Researcher: A phenylalanine stands out among the polar side chains on one helix of our target, a YpoC family protein. The design facing it is a 72-residue minibinder.

The target sequence is MQLTIREGFKISPFYESDTVEIKAEQSYGERLRSVCFYYDITKECYPWKEPEAYLPPLFSVWKEAEKELMPLFRSRKTMQVTSNMIRMTALCIDALFWMNKKELIELNDLATQTDSLALKPANIKERLMFILTKPNSYHSFTQLRMLMQEIEKCYARSKLIQRK

The starting binder is VPEEQRADFNAGNVLFRAAMAVMRSGTGDTSRESARRAVEAVVAAYRGVTDDDVERLVDQVQYFAEDYYAEQ

Modeller: The structures here are computed, so every effect on binding is a prediction rather than a measurement. That phenylalanine is target F130, and binder helix 1 meets it with F16, M20 and M23. Helix 3 lies against target Y138 and H139.

Researcher: The first trial is E3→P, at a binder loop residue with no steady target contact. Is it true that this would leave binding unaffected?

Modeller: No, binding is predicted to rise, so P3 joins the running best. It makes no steady contact either. Binder Y63 gains a hydrogen bond to target R76 and binder F64 packs against target Y138 and T142, while binder A19 loses target H139. Proline may stiffen the loop, but the contacts don't establish a cause.

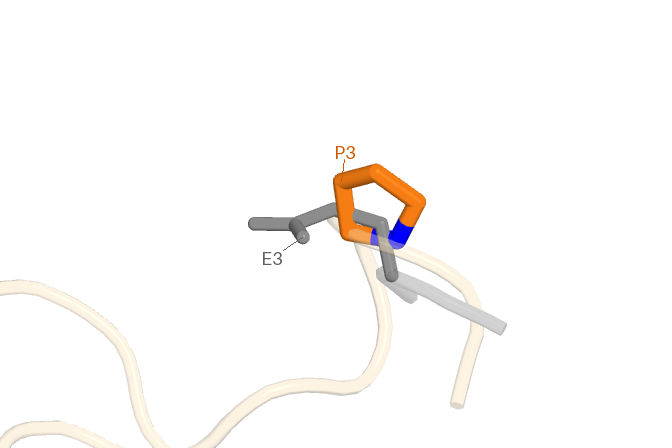
E3→P has no target residue near enough to draw; close-ups show old side chains in gray, new ones in orange and target residues in blue. In every panel, a dashed line is a polar contact in that particular model; only those that persist from model to model count as bonds in the text.

Researcher: Take F16→Y with F64→I. Binder F16 in helix 1 rests against target E126, R127, F130, H139 and Q143, and F64 in helix 3 against Y138, H139 and T142. Improvement or regression?

Modeller: Neither; the pair is predicted to perform on par, and the running best stands. Y16 keeps the same partners, while I64 loses T142. Tyrosine preserves the six-membered ring, which probably lets it sit as phenylalanine does.

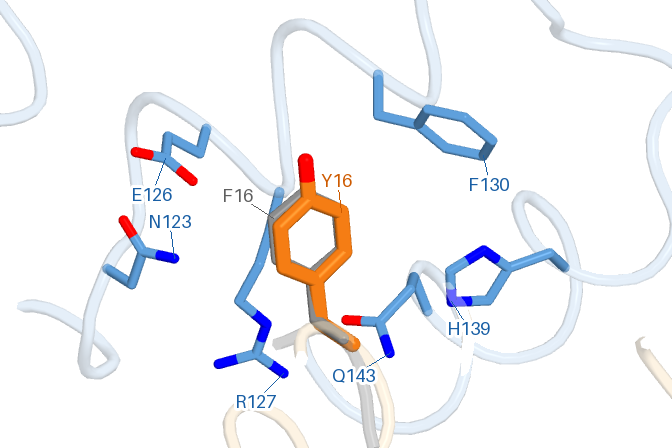
F16→Y is shown with target E126, R127, F130, H139 and Q143.

Researcher: Binder A19 in helix 1 only grazes target H139, and Q60 in helix 3 hardly reaches target T142. Would A19→M with Q60→E be worth keeping?

Modeller: Yes, predicted binding improves, and both carry forward. M19 reaches target F130 and Q143, and E60 hydrogen-bonds to Y138. Elsewhere, binder N10 gains a hydrogen bond to target E150, and binder F64 trades Y138 and T142 for F130. Methionine plausibly fills space that alanine leaves empty, though this trial can't divide the credit.

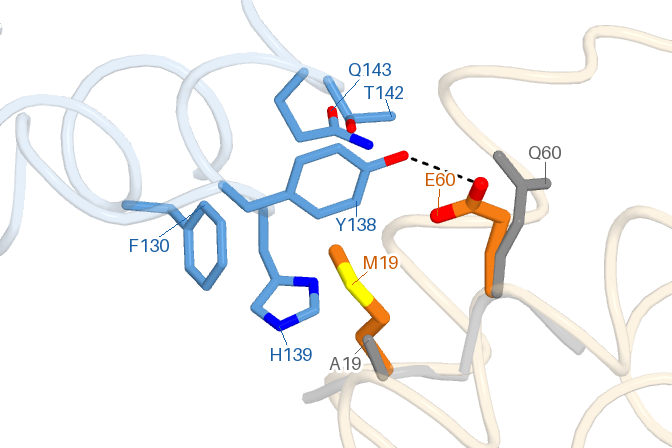
A19→M and Q60→E are shown with target F130, Y138, H139, T142 and Q143.

Researcher: Binder N10, in a loop, has that bond to target E150, and M19 lies against F130 and Q143. I claim N10→S with M19→H binds better than the running best. Agree or disagree?

Modeller: Disagree; it is predicted to bind far worse. S10 loses the hydrogen bond, and H19 leaves F130 and Q143 to pack against and hydrogen-bond with target H139. That new bond apparently can't repay the losses, but either substitution could be responsible.

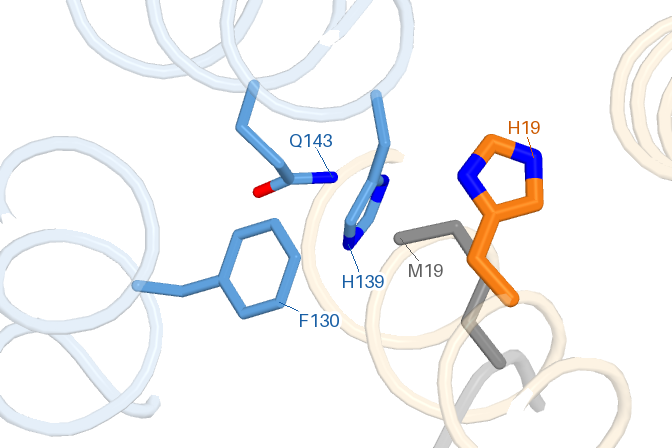
M19→H is shown with target F130, H139 and Q143.

Researcher: Binder E60 hydrogen-bonds to target Y138, and F64 sits against F130 and H139. Would binding be better or worse after E60→N with F64→Y?

Modeller: Neither, the prediction is similar, so we keep the running best. Y64 holds the same partners, while the shorter N60 only brushes Y138. That suggests the hydrogen bond is dispensable, unless the tyrosine compensates.

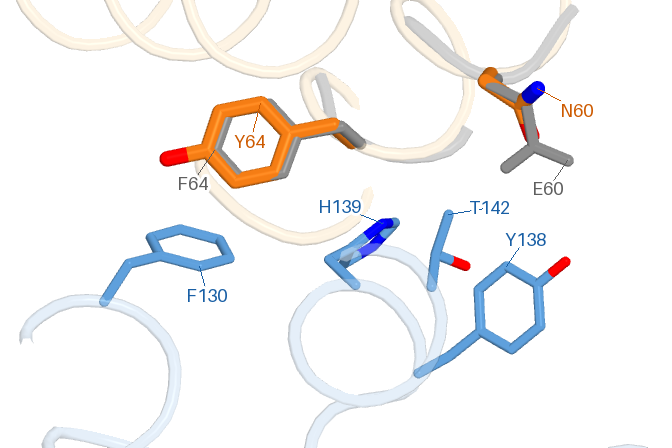
F64→Y and E60→N are shown with target F130, Y138, H139 and T142.

Researcher: Binder N13 in helix 1 touches target loop residues A122 and N123, hydrogen-bonding to the latter. Does N13→D weaken the interaction?

Modeller: No, the modelled interaction is essentially unaffected, and N13 stays. D13 packs less against N123 but keeps the hydrogen bond and the A122 contact. Aspartate has nearly the same shape and can still accept a hydrogen bond, which probably suffices.

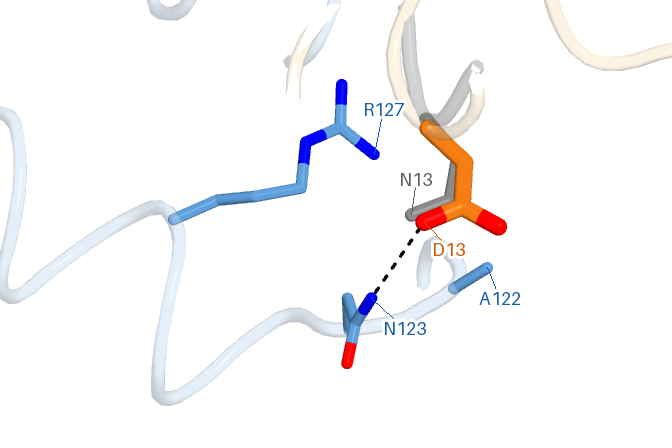
N13→D is shown with target A122, N123 and R127.

Researcher: Now combine N13→D, at that same loop, with F16→W, where the binder's ring meets target E126, R127, F130 and Q143. Is it true that binding would be unaffected?

Modeller: No, it is expected to drop. W16 keeps those partners and adds N123, and D13 still bonds to N123. But binder N10 loses its bond to target E150, and target Q143 loses both its hydrogen bond to the binder's G12 backbone and its contact with M19. Since N13→D alone is neutral, the larger ring probably displaces its neighbours.

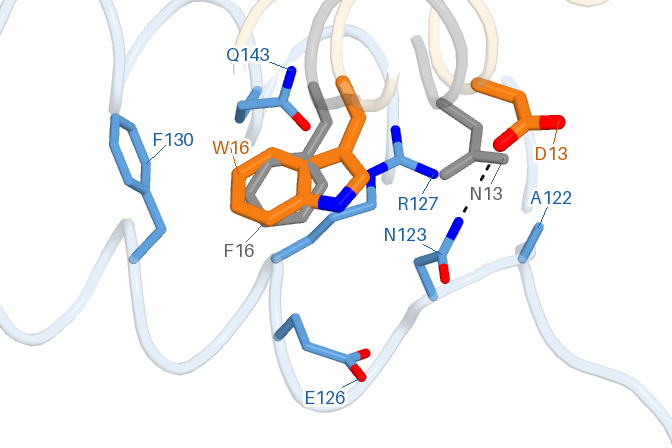
F16→W and N13→D are shown with target A122, N123, E126, R127, F130 and Q143.

Researcher: Binder L15 in helix 1 leans on target M146. Is L15→F an improvement or a regression over the running best?

Modeller: A large predicted regression. F15 touches target T142 as well as M146, while binder E60 loses its bond to Y138. That bond seems too minor to explain such a fall. The rigid ring may crowd the interface, though the contacts don't show it.

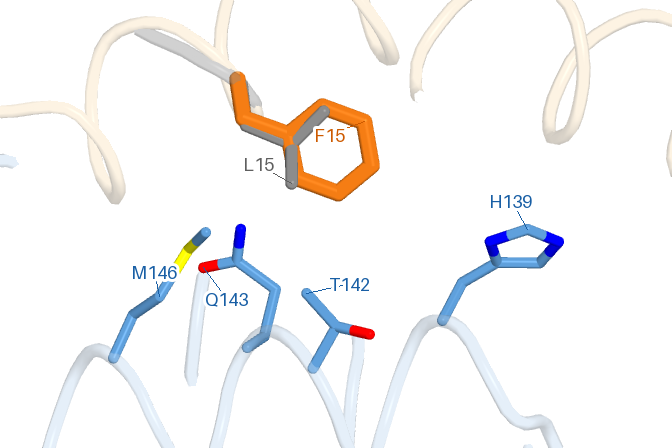
L15→F is shown with target H139, T142, Q143 and M146.

Researcher: Back to binder N13, with its contact to target A122 and hydrogen bond to N123. Would N13→A be worth adopting?

Modeller: Not especially; predicted binding barely changes. A13 only skims the target, but binder R17 picks up a hydrogen bond to N123. A neighbour can apparently take over the job.

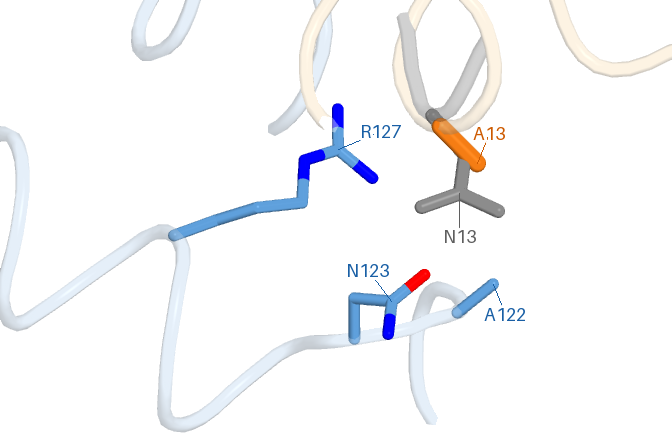
N13→A is shown with target A122, N123 and R127.

Researcher: Binder N10 hydrogen-bonds to target E150. My claim is that N10→L makes a better binder. Do you agree?

Modeller: I disagree; it binds worse in the prediction. L10 has no steady target contact, although binder F9 now lies against E150. Leucine can't donate a side-chain hydrogen bond to the carboxylate, and it may also suit the loop less well.

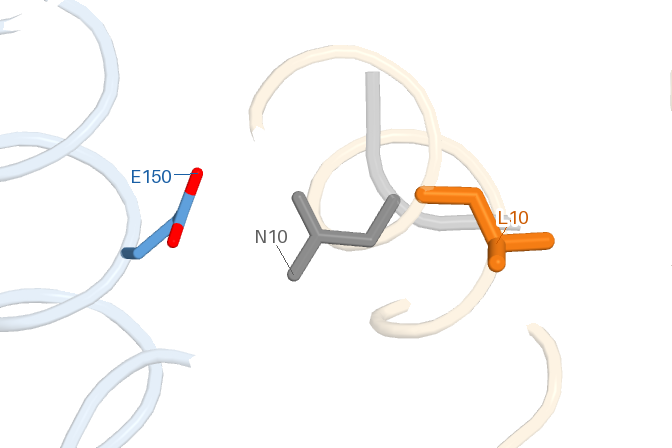
N10→L is shown with target E150.

Researcher: Binder M23 in helix 1 now has no steady target contact, and E60 bonds to target Y138. Better or worse after M23→K with E60→Q?

Modeller: Neither, computed binding is similar, and we take neither. K23 stays clear of the target, and Q60 gives up the bond, just grazing T142 and M146. This restores the original residue at 60, hinting that M19 supplies most of the earlier gain.

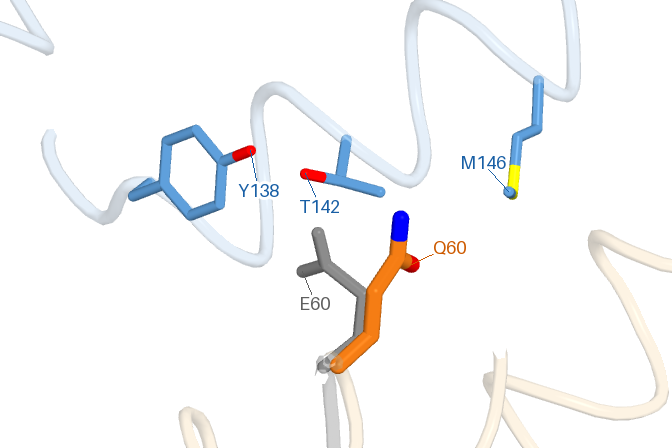
E60→Q is shown with target Y138, T142 and M146.

Researcher: Binder A11 in helix 1 scarcely touches target M146, and Y63 in helix 3 packs against Y138 and H139. Does A11→F with Y63→L weaken the interaction?

Modeller: No, the predicted interaction tightens, and both enter the running best. F11 still hardly meets M146, and L63 keeps the same partners. Binder N10 gains packing against target E150, while N13 loses its packing on N123 and L15 its contact with M146. Leucine may fit the target's rings more neatly, but the contacts don't explain the gain or say which substitution earns it.

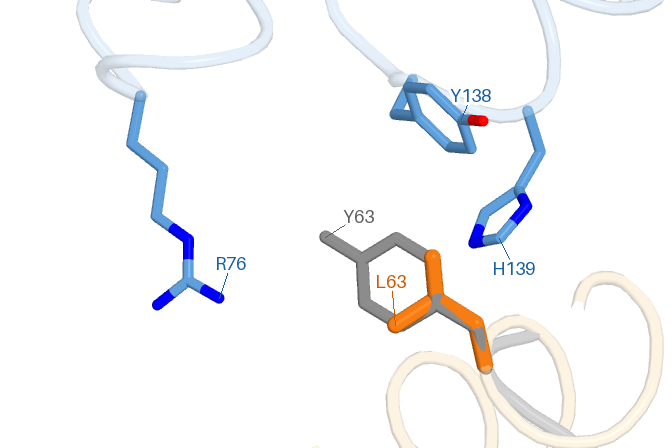
Y63→L is shown with target R76, Y138 and H139.

Researcher: Binder F16 still sits among target E126, R127, F130 and Q143. Is it true that F16→N would leave binding unaffected?

Modeller: No, predicted binding drops sharply. No reliable bound arrangement emerges, so there are no new contacts to describe. A small amide probably can't replace a ring that covers F130 and the nonpolar stems of the surrounding side chains.

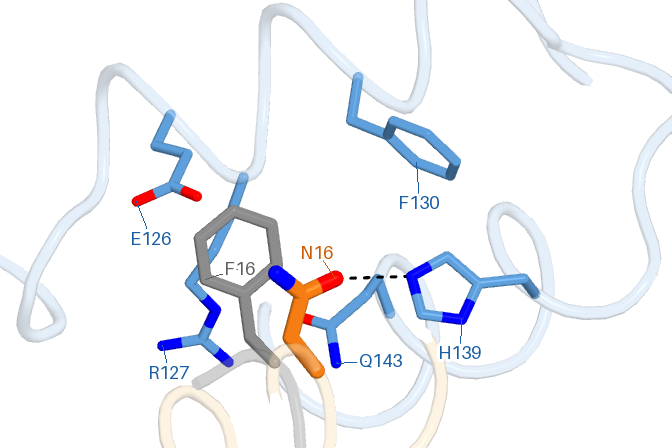
F16→N is shown with target E126, R127, F130, H139 and Q143.

Researcher: Binder F11 just brushes target M146, and L63 rests on Y138 and H139. Is F11→Y with L63→K an improvement or a regression?

Modeller: Neither; it is modelled as on par, so F11 and L63 remain. Y11 settles against M146 and K63 keeps both partners, while binder N10 loses its packing on E150. Lysine's hydrocarbon stem can probably stand in for leucine.

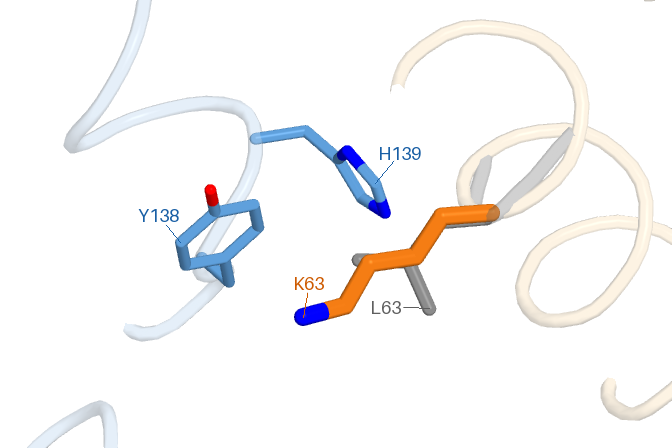
L63→K is shown with target Y138 and H139.

Researcher: Binder R37 in helix 2 has no steady target contact, while E60 both touches and hydrogen-bonds to target Y138. Would R37→E with E60→H be worth keeping?

Modeller: Not especially; expected binding barely moves. E37 stays out of the interface, which likely makes the charge reversal harmless. H60 lies against Y138 without the hydrogen bond.

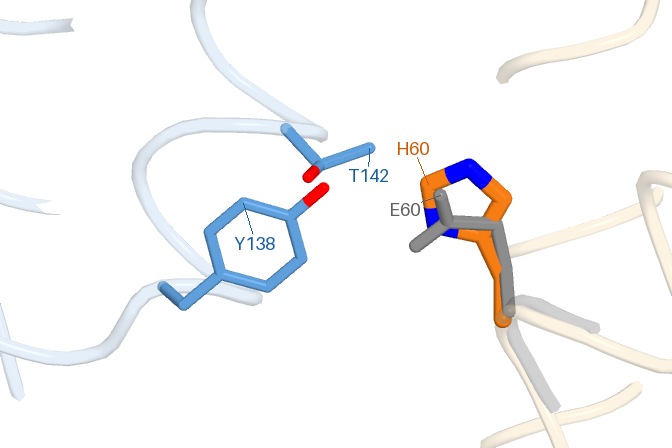
E60→H is shown with target Y138 and T142.

Researcher: Consider F16→R, replacing the binder ring that contacts target E126, R127, F130 and Q143. I claim it beats the running best. Agree or disagree?

Modeller: Disagree; it is predicted to bind far worse, and the binder can't be placed with any confidence. Arginine could in principle pair with E126, but it would bring positive charge beside R127. As with asparagine, losing the aromatic ring is the likely problem.

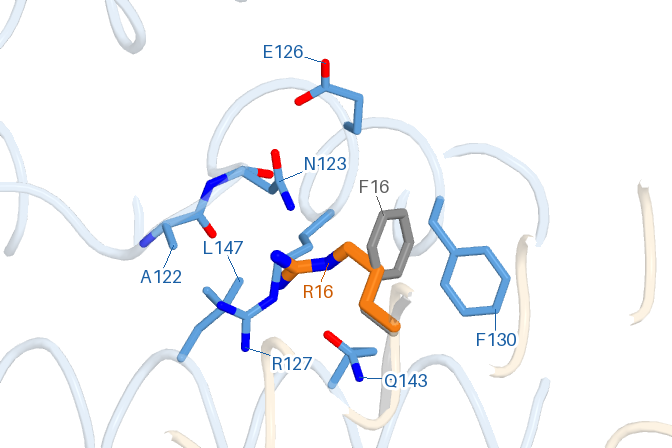
F16→R is laid onto the earlier design's pose, with target residues including E126, R127, F130 and Q143.

Researcher: Binder M19 touches target F130, H139 and Q143, and D67 in helix 3 packs against and hydrogen-bonds to H139. Better or worse after M19→Q with D67→H?

Modeller: Much worse, according to the prediction. Q19 leaves F130 and Q143 and bonds to H139, while H67 moves to target Y138. Binder E60 also loses its bond to Y138. Q19 behaves like H19, suggesting that polar residues here give up useful packing, although neither is tested alone.

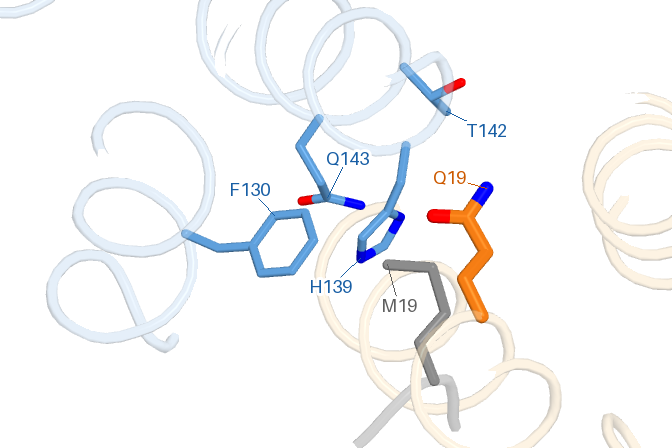
M19→Q is shown with target F130, H139, T142 and Q143.

Researcher: Binder V54 in helix 3 makes no steady target contact, and E60 has its packing and bond with target Y138. Does V54→F with E60→H weaken the interaction?

Modeller: No, it is predicted to be essentially unaffected, and the running best stands. F54 doesn't engage the target, and H60 again packs against Y138 without bonding. Position 60 appears tolerant.

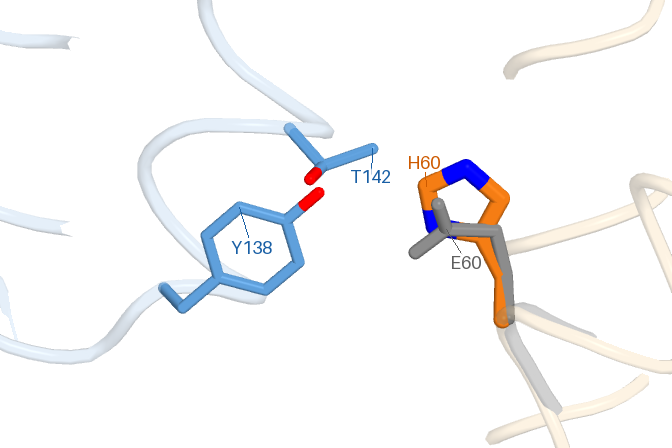
E60→H is shown with target Y138 and T142.

Researcher: Which design is best overall?

Modeller: The one carrying E3→P, A11→F, A19→M, Q60→E and Y63→L. Its interface is modelled with confidence, and it is predicted to bind far better than the start.

Its sequence is VPPEQRADFNFGNVLFRAMMAVMRSGTGDTSRESARRAVEAVVAAYRGVTDDDVERLVDEVQLFAEDYYAEQ

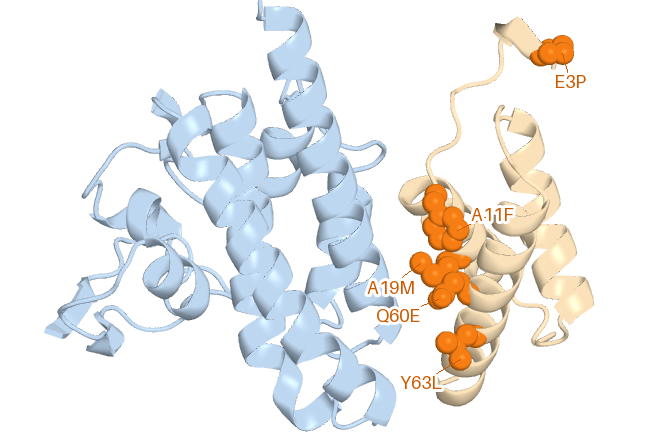
The final complex shows the target in pale blue, the binder in pale orange and side chains that differ from the start as orange spheres.

Researcher: What does this target want from a binder?

Modeller: The predictions favor nonpolar cover for target F130, supplied by binder F16, M19, M20 and F64. Position 16 needs phenylalanine or tyrosine, and 19 does best with flexible methionine. Close by, the binder's G12 backbone hydrogen-bonds to target Q143, and asparagine at 10 suits the spot beside target E150.

On helix 3, leucine or lysine at 63 can lie against target Y138 and H139, while binder D67 bonds to H139 and E71 forms a salt bridge with target K134. Positions 13 and 60 tolerate losing their hydrogen bonds.

The predictions argue against asparagine, arginine or tryptophan at 16, phenylalanine at 15, leucine at 10 and, less certainly, polar residues at 19. An added contact is no guarantee of a gain, especially if it disturbs the packing around target F130 and Q143.